Scientist: The target is the uncharacterized protein MJ0123 from Methanocaldococcus jannaschii: MKINENKKDIKDIVNEILISLNINESINIEIKPMKQKIASFSFKTKTLRLNKYVVENFDEELLHYIILHELIHFKIKSINHGIKFENELRNYFSKNECDEIELKIIQKLI

The starting nanobody, numbered sequentially along its chain, is: QVQLVESGGGMVQPGGSLRLSCAASGFTFSDYNMSWVRRAPGKGPEWVSYIIYDGSQTLYADSVKGRFTISRDNAKNTLYLQMNSLKPEDTALYYCARYSSTRLEFDYWGQGTQVTVSS

Predicted starting complex, target first:
Amino acid sequence: MKINENKKDIKDIVNEILISLNINESINIEIKPMKQKIASFSFKTKTLRLNKYVVENFDEELLHYIILHELIHFKIKSINHGIKFENELRNYFSKNECDEIELKIIQKLI
Amino acid sequence: QVQLVESGGGMVQPGGSLRLSCAASGFTFSDYNMSWVRRAPGKGPEWVSYIIYDGSQTLYADSVKGRFTISRDNAKNTLYLQMNSLKPEDTALYYCARYSSTRLEFDYWGQGTQVTVSS
Repeated sequence: MKINENKKDIKDIVNEILISLNINESINIEIKPMKQKIASFSFKTKTLRLNKYVVENFDEELLHYIILHELIHFKIKSINHGIKFENELRNYFSKNECDEIELKIIQKLI
Repeated sequence: QVQLVESGGGMVQPGGSLRLSCAASGFTFSDYNMSWVRRAPGKGPEWVSYIIYDGSQTLYADSVKGRFTISRDNAKNTLYLQMNSLKPEDTALYYCARYSSTRLEFDYWGQGTQVTVSS
């Protein structure tokens, strides 16, 4: 049984993104069943929570994008600063690329 | 403050057509990707269709491809679903949903409009 392979890949993906974003703080990673979210970040506990179904069923491209989204929020210390968030995300993806990846995410959630 | 109000549902015979509308208010509609989601009796939500903010790209569930067409009119703040060749299995409560690219989730939903396809 290869139940833990995505968990190993997840830690590597998260670490690569932390390095790329120049985040020097350590964070906690939790993989849990989640009903209404694919991921979340808690600033108080510095915890990245990932939806168990998403971790188990999405490929690395989609997981990278989802984790990047959450860690950008941590980097900018804001949930709601759209301009700052967009500027960070555009260092990685064009708007068209974001639209395409998000369409793939939507397709897999159904 | 954000509001999504669906309309256009009703009873129709198999093979018939309906056009659903969703009136959006309380936000800049043309900034948001939108979706139709349906919930059949006793079942969980099923994603039906998706359209990006400028209407240039659309997605459909396999079960509705070729029969349903999603569209939007950003000048009227309205999302549409044209449903043709309706089948009994299309019977459901149909919701309009707003997508948040910042949160990667649907953050606001309407109350839904009922579509019933039966002889």

Colleague: All structures and binding outcomes here are computed predictions, not measurements.

Scientist: In the first round, does Y50M/L59W/S101N enhance binding to the target?

Colleague: No, it reduces predicted binding. In the binder's CDR2, Tyr50 rests against target Ile106, which Met50 only grazes. Trp59 keeps leucine's contact with target Leu103 and adds Asp99, while Asn101 in CDR3 retains the backbone hydrogen bond to target His69. The pose also shifts, and no single edit can be blamed.

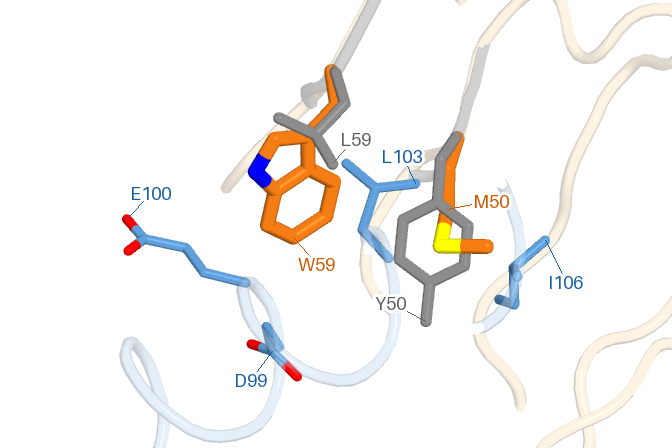
L59W and Y50M near target Asp99, Leu103 and Ile106, with the old binder laid onto the new pose, old side chains gray, new ones orange and target residues blue. Throughout, dashed lines are the polar contacts of just the one model drawn; the description keeps to bonds found in a majority of the models.

Scientist: Does T102S improve complementarity at the interface?

Colleague: No, predicted binding is essentially unchanged. The binder's Thr102 in CDR3 only brushes target His69 and His73. Serine, a methyl group smaller, settles against target His81, but framework Trp47 loses target Ile110. The starting sequence remains the working design.

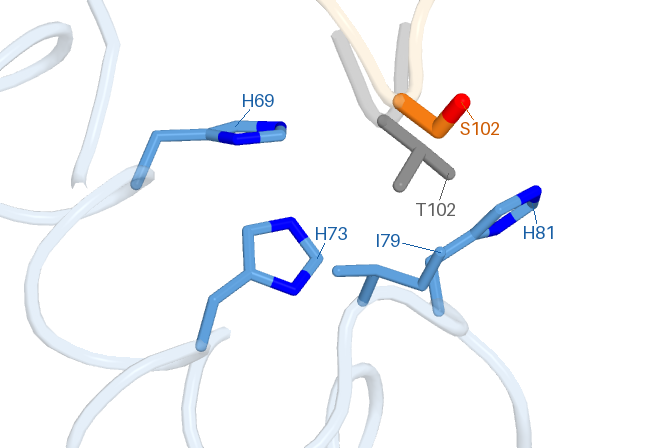
T102S beside target His69, His73, Ile79 and His81.

Scientist: Predict the consequence of T102E for target engagement.

Colleague: Probably stronger engagement, so this becomes the working design. Where threonine made glancing contact, the binder's Glu102 lies against target His81 and forms backbone hydrogen bonds to His69, His73 and His81. That suggests a better-seated loop, and the charge itself need not be the cause.

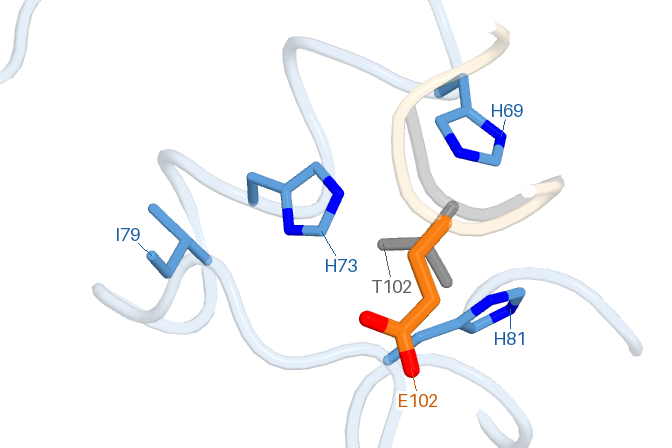
T102E among target His69, His73, Ile79 and His81.

Scientist: How does L104F change affinity?

Colleague: It probably leaves it unchanged, so leucine stays. The binder's Leu104 in CDR3 occupies a pocket formed by target Ile38, Tyr65, Ile66, His69 and Glu102. Phenylalanine trades the last of these for Ile105 as the pose shifts. This largely hydrophobic site seems to accept either nonpolar side chain.

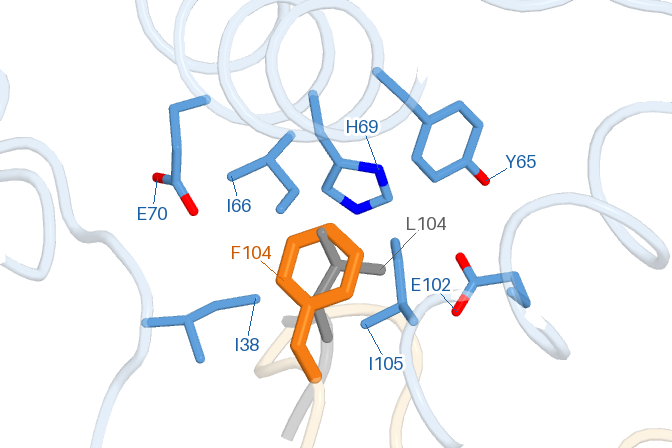
L104F with target Ile38, Tyr65, Ile66, His69, Glu102 and Ile105.

Scientist: Does the I52T/Y99F/E102S variant enhance binding?

Colleague: No, it is predicted to reduce it. In CDR2, Thr52 gives up isoleucine's hydrophobic contact with target Leu103. In CDR3, Phe99 still meets target Ile106 but lacks the hydroxyl that bonded to target Glu102. The binder's Ser102 loses the backbone bonds to the three target histidines, and the pose moves.

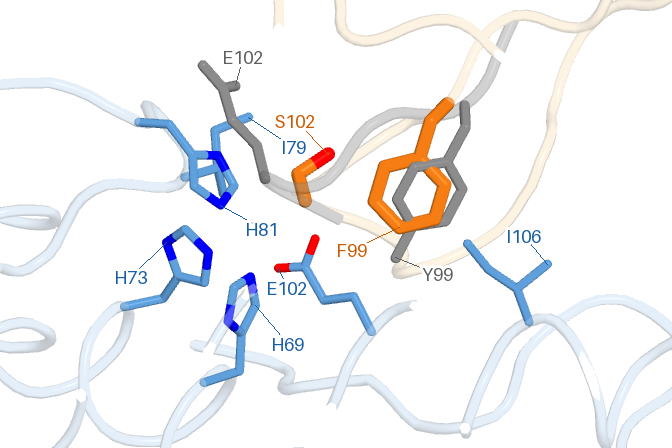
E102S and Y99F near target His69, His73, His81, Glu102 and Ile106.

Scientist: Does Q57K/Y99F/E102S improve complementarity?

Colleague: Yes, predicted binding improves, and all three edits enter the working design. Gln57 in CDR2 hardly reached target Leu103, whereas Lys57 lies along it and forms a salt bridge with target Glu100. The binder's Phe99 contacts target Glu102 and Ile106, and its Ser102 keeps the backbone bond to target His73 while touching His81 and Phe85. The previous round shared those two edits, so the difference points to gaining Lys57, keeping Ile52, or both.

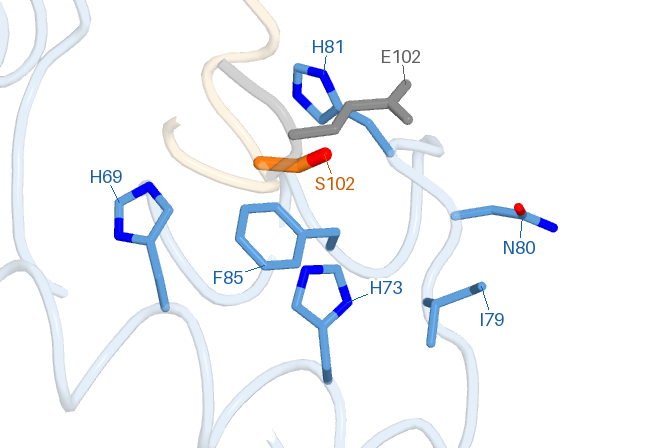
E102S with target His69, His73, His81 and Phe85.

Scientist: What do you predict for engagement with I52M/L59G/S102Y?

Colleague: Probably weaker engagement. The binder's Met52 keeps target Leu103 and adds Asp99, and its Tyr102 gains a hydrogen bond to the backbone of target Ile79. But Gly59 has no side chain to replace leucine against target Leu103 and Ile106. That lost hydrophobic cover is a plausible cause, though it isn't isolated.

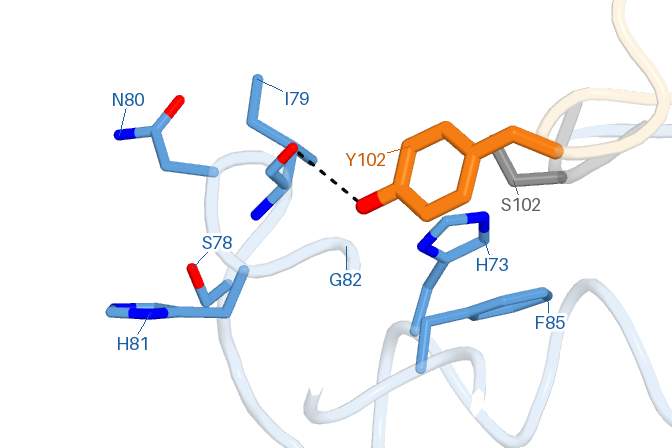
S102Y beside target His73, Ile79, His81 and Phe85.

Scientist: How does S101K/S102Q/L104W change affinity?

Colleague: Probably very little, so none is kept. The binder's Lys101 replaces serine's hydrogen bond to target Glu102 with a salt bridge. Its Gln102 loses the bond to target His73 but finds the Ile79 backbone. Its bulky Trp104 keeps target Ile38 and Tyr65, exchanging Ile66 and His69 for Ile105 and Ile106. Gains and losses may cancel.

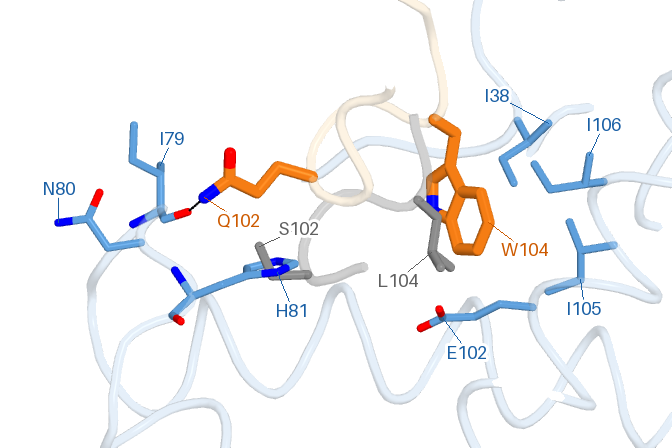
L104W and S102Q with target Ile38, Ile79, His81, Glu102, Ile105 and Ile106.

Scientist: Does S102Y alone enhance binding?

Colleague: No, modelled binding is about the same, and serine stays. The binder's Tyr102 preserves the backbone bond to target His73 and the contact with Phe85, swapping His81 for Gly82. This suggests that the CDR2 edits contributed to the setback with I52M/L59G/S102Y.

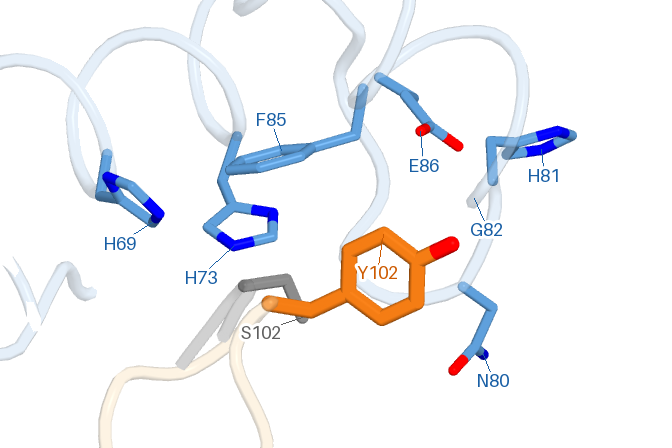
S102Y near target His73, His81, Gly82 and Phe85.

Scientist: Does L104H improve the fit at the interface?

Colleague: No, predicted binding worsens sharply. The binder's His104 hydrogen-bonds to target Glu102 but loses leucine's contacts with Tyr65 and Ile66. Nearby, binder Ser101 and Ser102 lose their respective bonds to target Glu102 and His73. Since larger aromatic rings were tolerated here, polarity is a likelier problem than size.

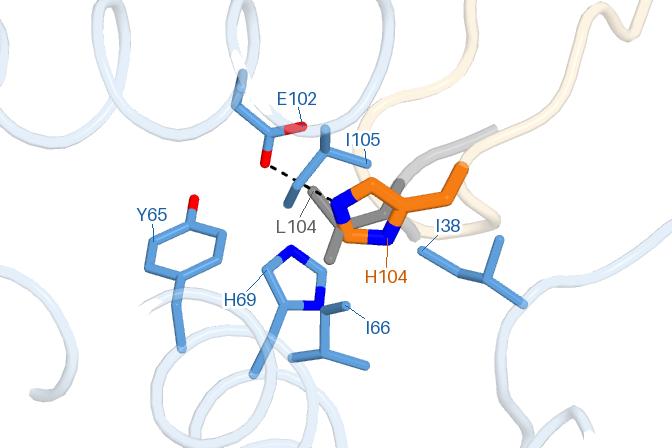
L104H among target Ile38, Tyr65, Ile66, His69 and Glu102.

Scientist: Predict the consequence of Y53H/S101K/S102T for engagement.

Colleague: Probably weaker engagement. Tyr53 in CDR2 leans on target Lys95 and hydrogen-bonds to Asp99, while the shorter histidine holds no lasting contact. The binder's Lys101 gains salt bridges to target Asp99 and Glu102, and its Thr102 keeps target His73 and Phe85 but loses His81. CDR2 also sheds contacts with target Leu103 and Ile106, which the new charge pairs apparently don't offset.

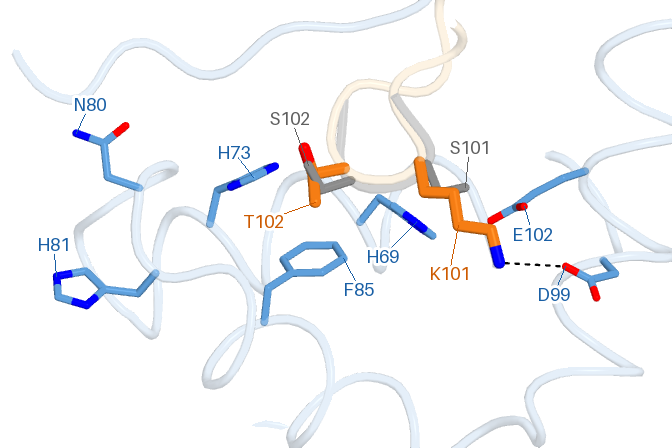
S101K and S102T with target His69, His73, Phe85, Asp99 and Glu102.

Scientist: How does S102F change affinity?

Colleague: It probably lowers it. The binder's Phe102 keeps serine's contacts and adds target Asn80 and Gly82, while binder Tyr53 loses target Lys95. That loss also accompanied the neutral S102Y, so the contacts don't explain this result.

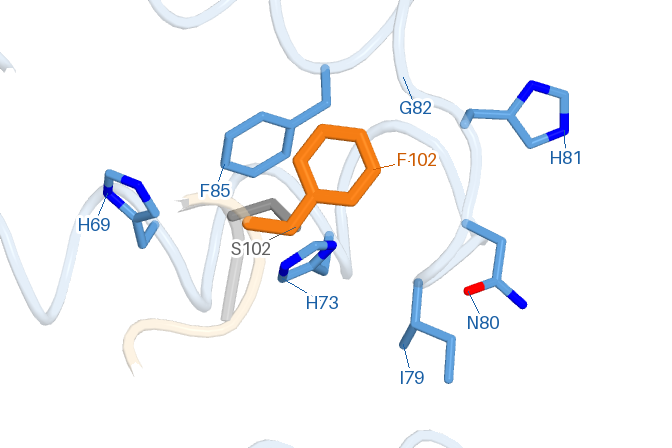
S102F beside target His73, Asn80, His81, Gly82 and Phe85.

Scientist: Does the S101R variant enhance binding?

Colleague: No, it is expected to reduce binding. The binder's Arg101 keeps the backbone bond to target His69, reaches His81 and forms salt bridges with Asp99 and Glu102. However, binder Ile52 comes off target Leu103, and binder Leu104 off target Glu102. Accommodating the long side chain may cost more than its charge pairs return.

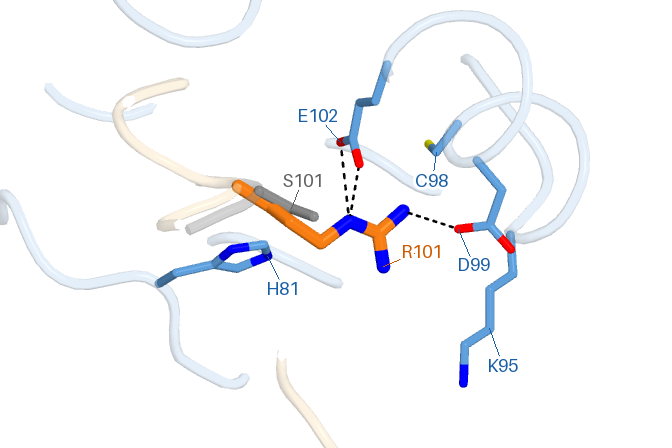
S101R near target His81, Asp99 and Glu102.

Scientist: Does K57R improve complementarity?

Colleague: No, predicted binding is much the same, so the working design keeps lysine. Both side chains pair with target Glu100 and lie against Leu103. A positive charge on a long stem seems to serve in either form.

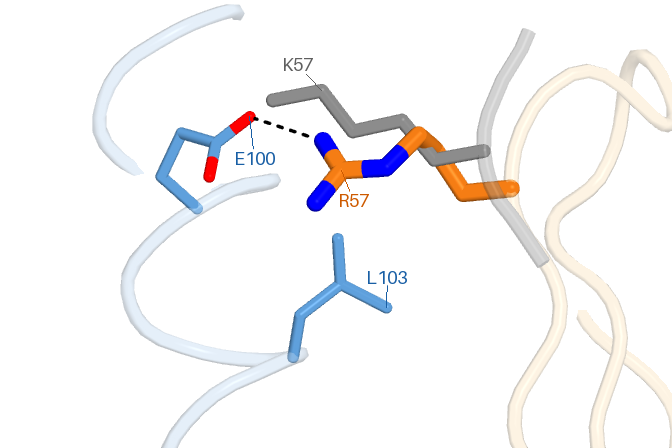
K57R with target Glu100 and Leu103.

Scientist: What do you predict for engagement with Y50M alone?

Colleague: Probably far weaker engagement. The binder's Met50 touches target Leu103 and Ile106, as tyrosine does in the working design. Around it, binder Lys57 loses target Leu103, binder Leu59 loses Ile106, and binder Ser102 loses Phe85, though other contacts appear. Flexible methionine may support this patch poorly, but the contacts hardly account for so large a drop.

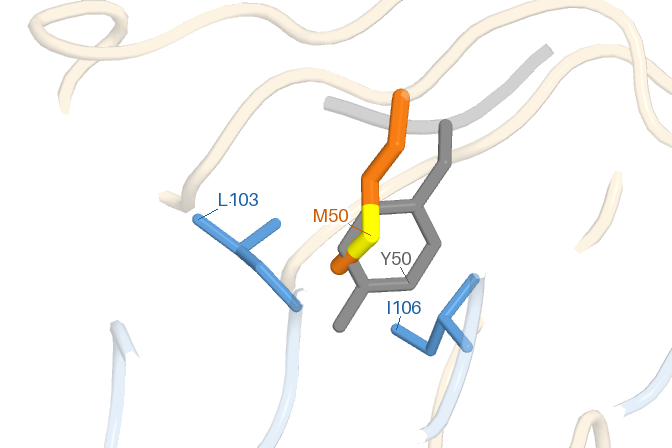
Y50M beside target Leu103 and Ile106.

Scientist: How does K57R/F99Y/S102F change affinity?

Colleague: It probably lowers it. The binder's Arg57 keeps the salt bridge to target Glu100 but leaves Leu103. Its Tyr99 regains the hydrogen bond to target Glu102 as binder Ser101 loses its own, and its Phe102 spreads over the target stretch from Ile79 to Gly82. Binder Ile52 and Tyr53 also lose contacts. S102F was unfavorable alone, so it may contribute here.

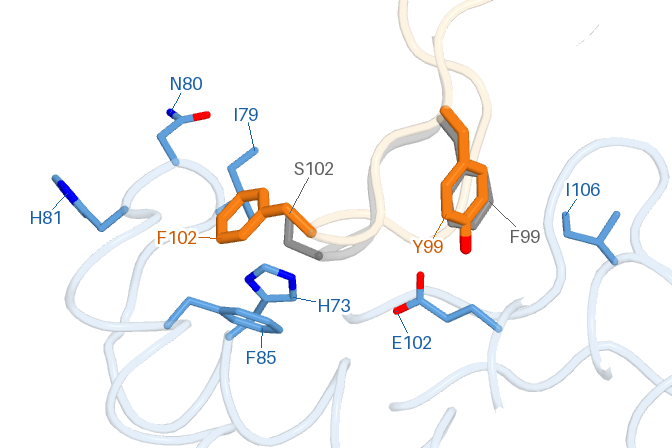
S102F and F99Y with target His73, Ile79, His81, Phe85, Glu102 and Ile106.

Scientist: Does the Y50V variant enhance binding?

Colleague: Yes, it enhances predicted binding and joins the working design. The binder's Val50 still meets target Leu103 and Ile106. Asn33 in CDR1 now reaches target Ile106, and framework Pro45 and Trp47 reach target Ile110 and Gln107, respectively. In exchange, binder Leu59 loses target Ile106, and binder Ser102 loses target His73 and Phe85. Compact, branched valine may let the target helix settle better than tyrosine or methionine does.

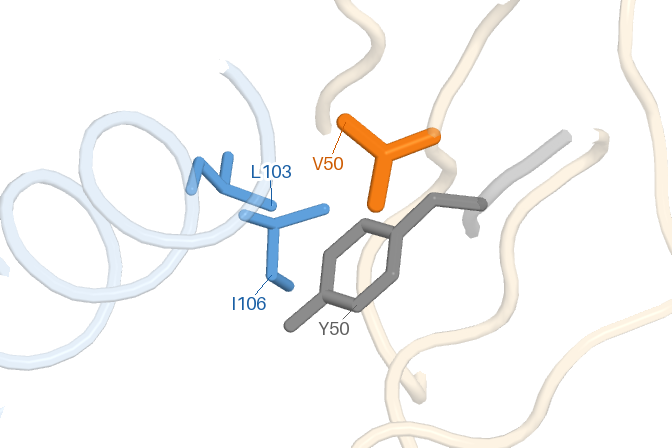
Y50V beside target Leu103 and Ile106.

Scientist: Which design is best overall?

Colleague: The one carrying Y50V/Q57K/Y99F/T102S relative to the start. It is predicted to bind far better, with a confidently modelled interface. Its sequence is: QVQLVESGGGMVQPGGSLRLSCAASGFTFSDYNMSWVRRAPGKGPEWVSVIIYDGSKTLYADSVKGRFTISRDNAKNTLYLQMNSLKPEDTALYYCARFSSSRLEFDYWGQGTQVTVSS

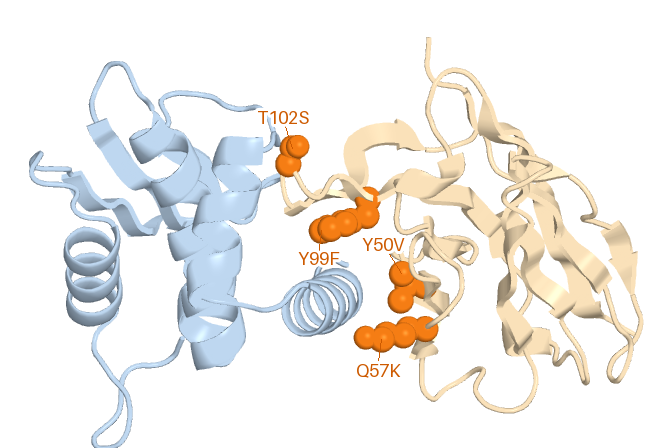
The whole final complex, with the target pale blue, the binder pale orange and side chains that differ from the start as orange spheres.

Scientist: So what does this target want from a binder?

Colleague: The predictions favor hydrophobic cover along target Leu103, Ile106, Leu109 and Ile110, supplied by binder Val50, Leu59, Phe99 and Phe106, with framework Pro45, Trp47 and Trp109. Position 50 does best with compact valine. Beside that strip, they favor a long positive side chain at binder position 57 facing target Glu100, with binder Ile52 and Tyr53 retained near target Asp99.

In CDR3, they favor a nonpolar residue at 104 for the pocket around target Ile38 and Ile66, and a small serine at 101 bonding to target His69 and Glu102. Binder position 102 is more permissive: glutamate improves on threonine, and serine serves in the best design.

The clearest things to avoid in the binder are methionine at 50 and histidine at 104, followed by arginine at 101 and phenylalanine at 102. Shrinking 52, 53 or 59 also looks unfavorable, though that evidence comes only from combined edits. Extra contacts or salt bridges do not by themselves mean stronger predicted binding.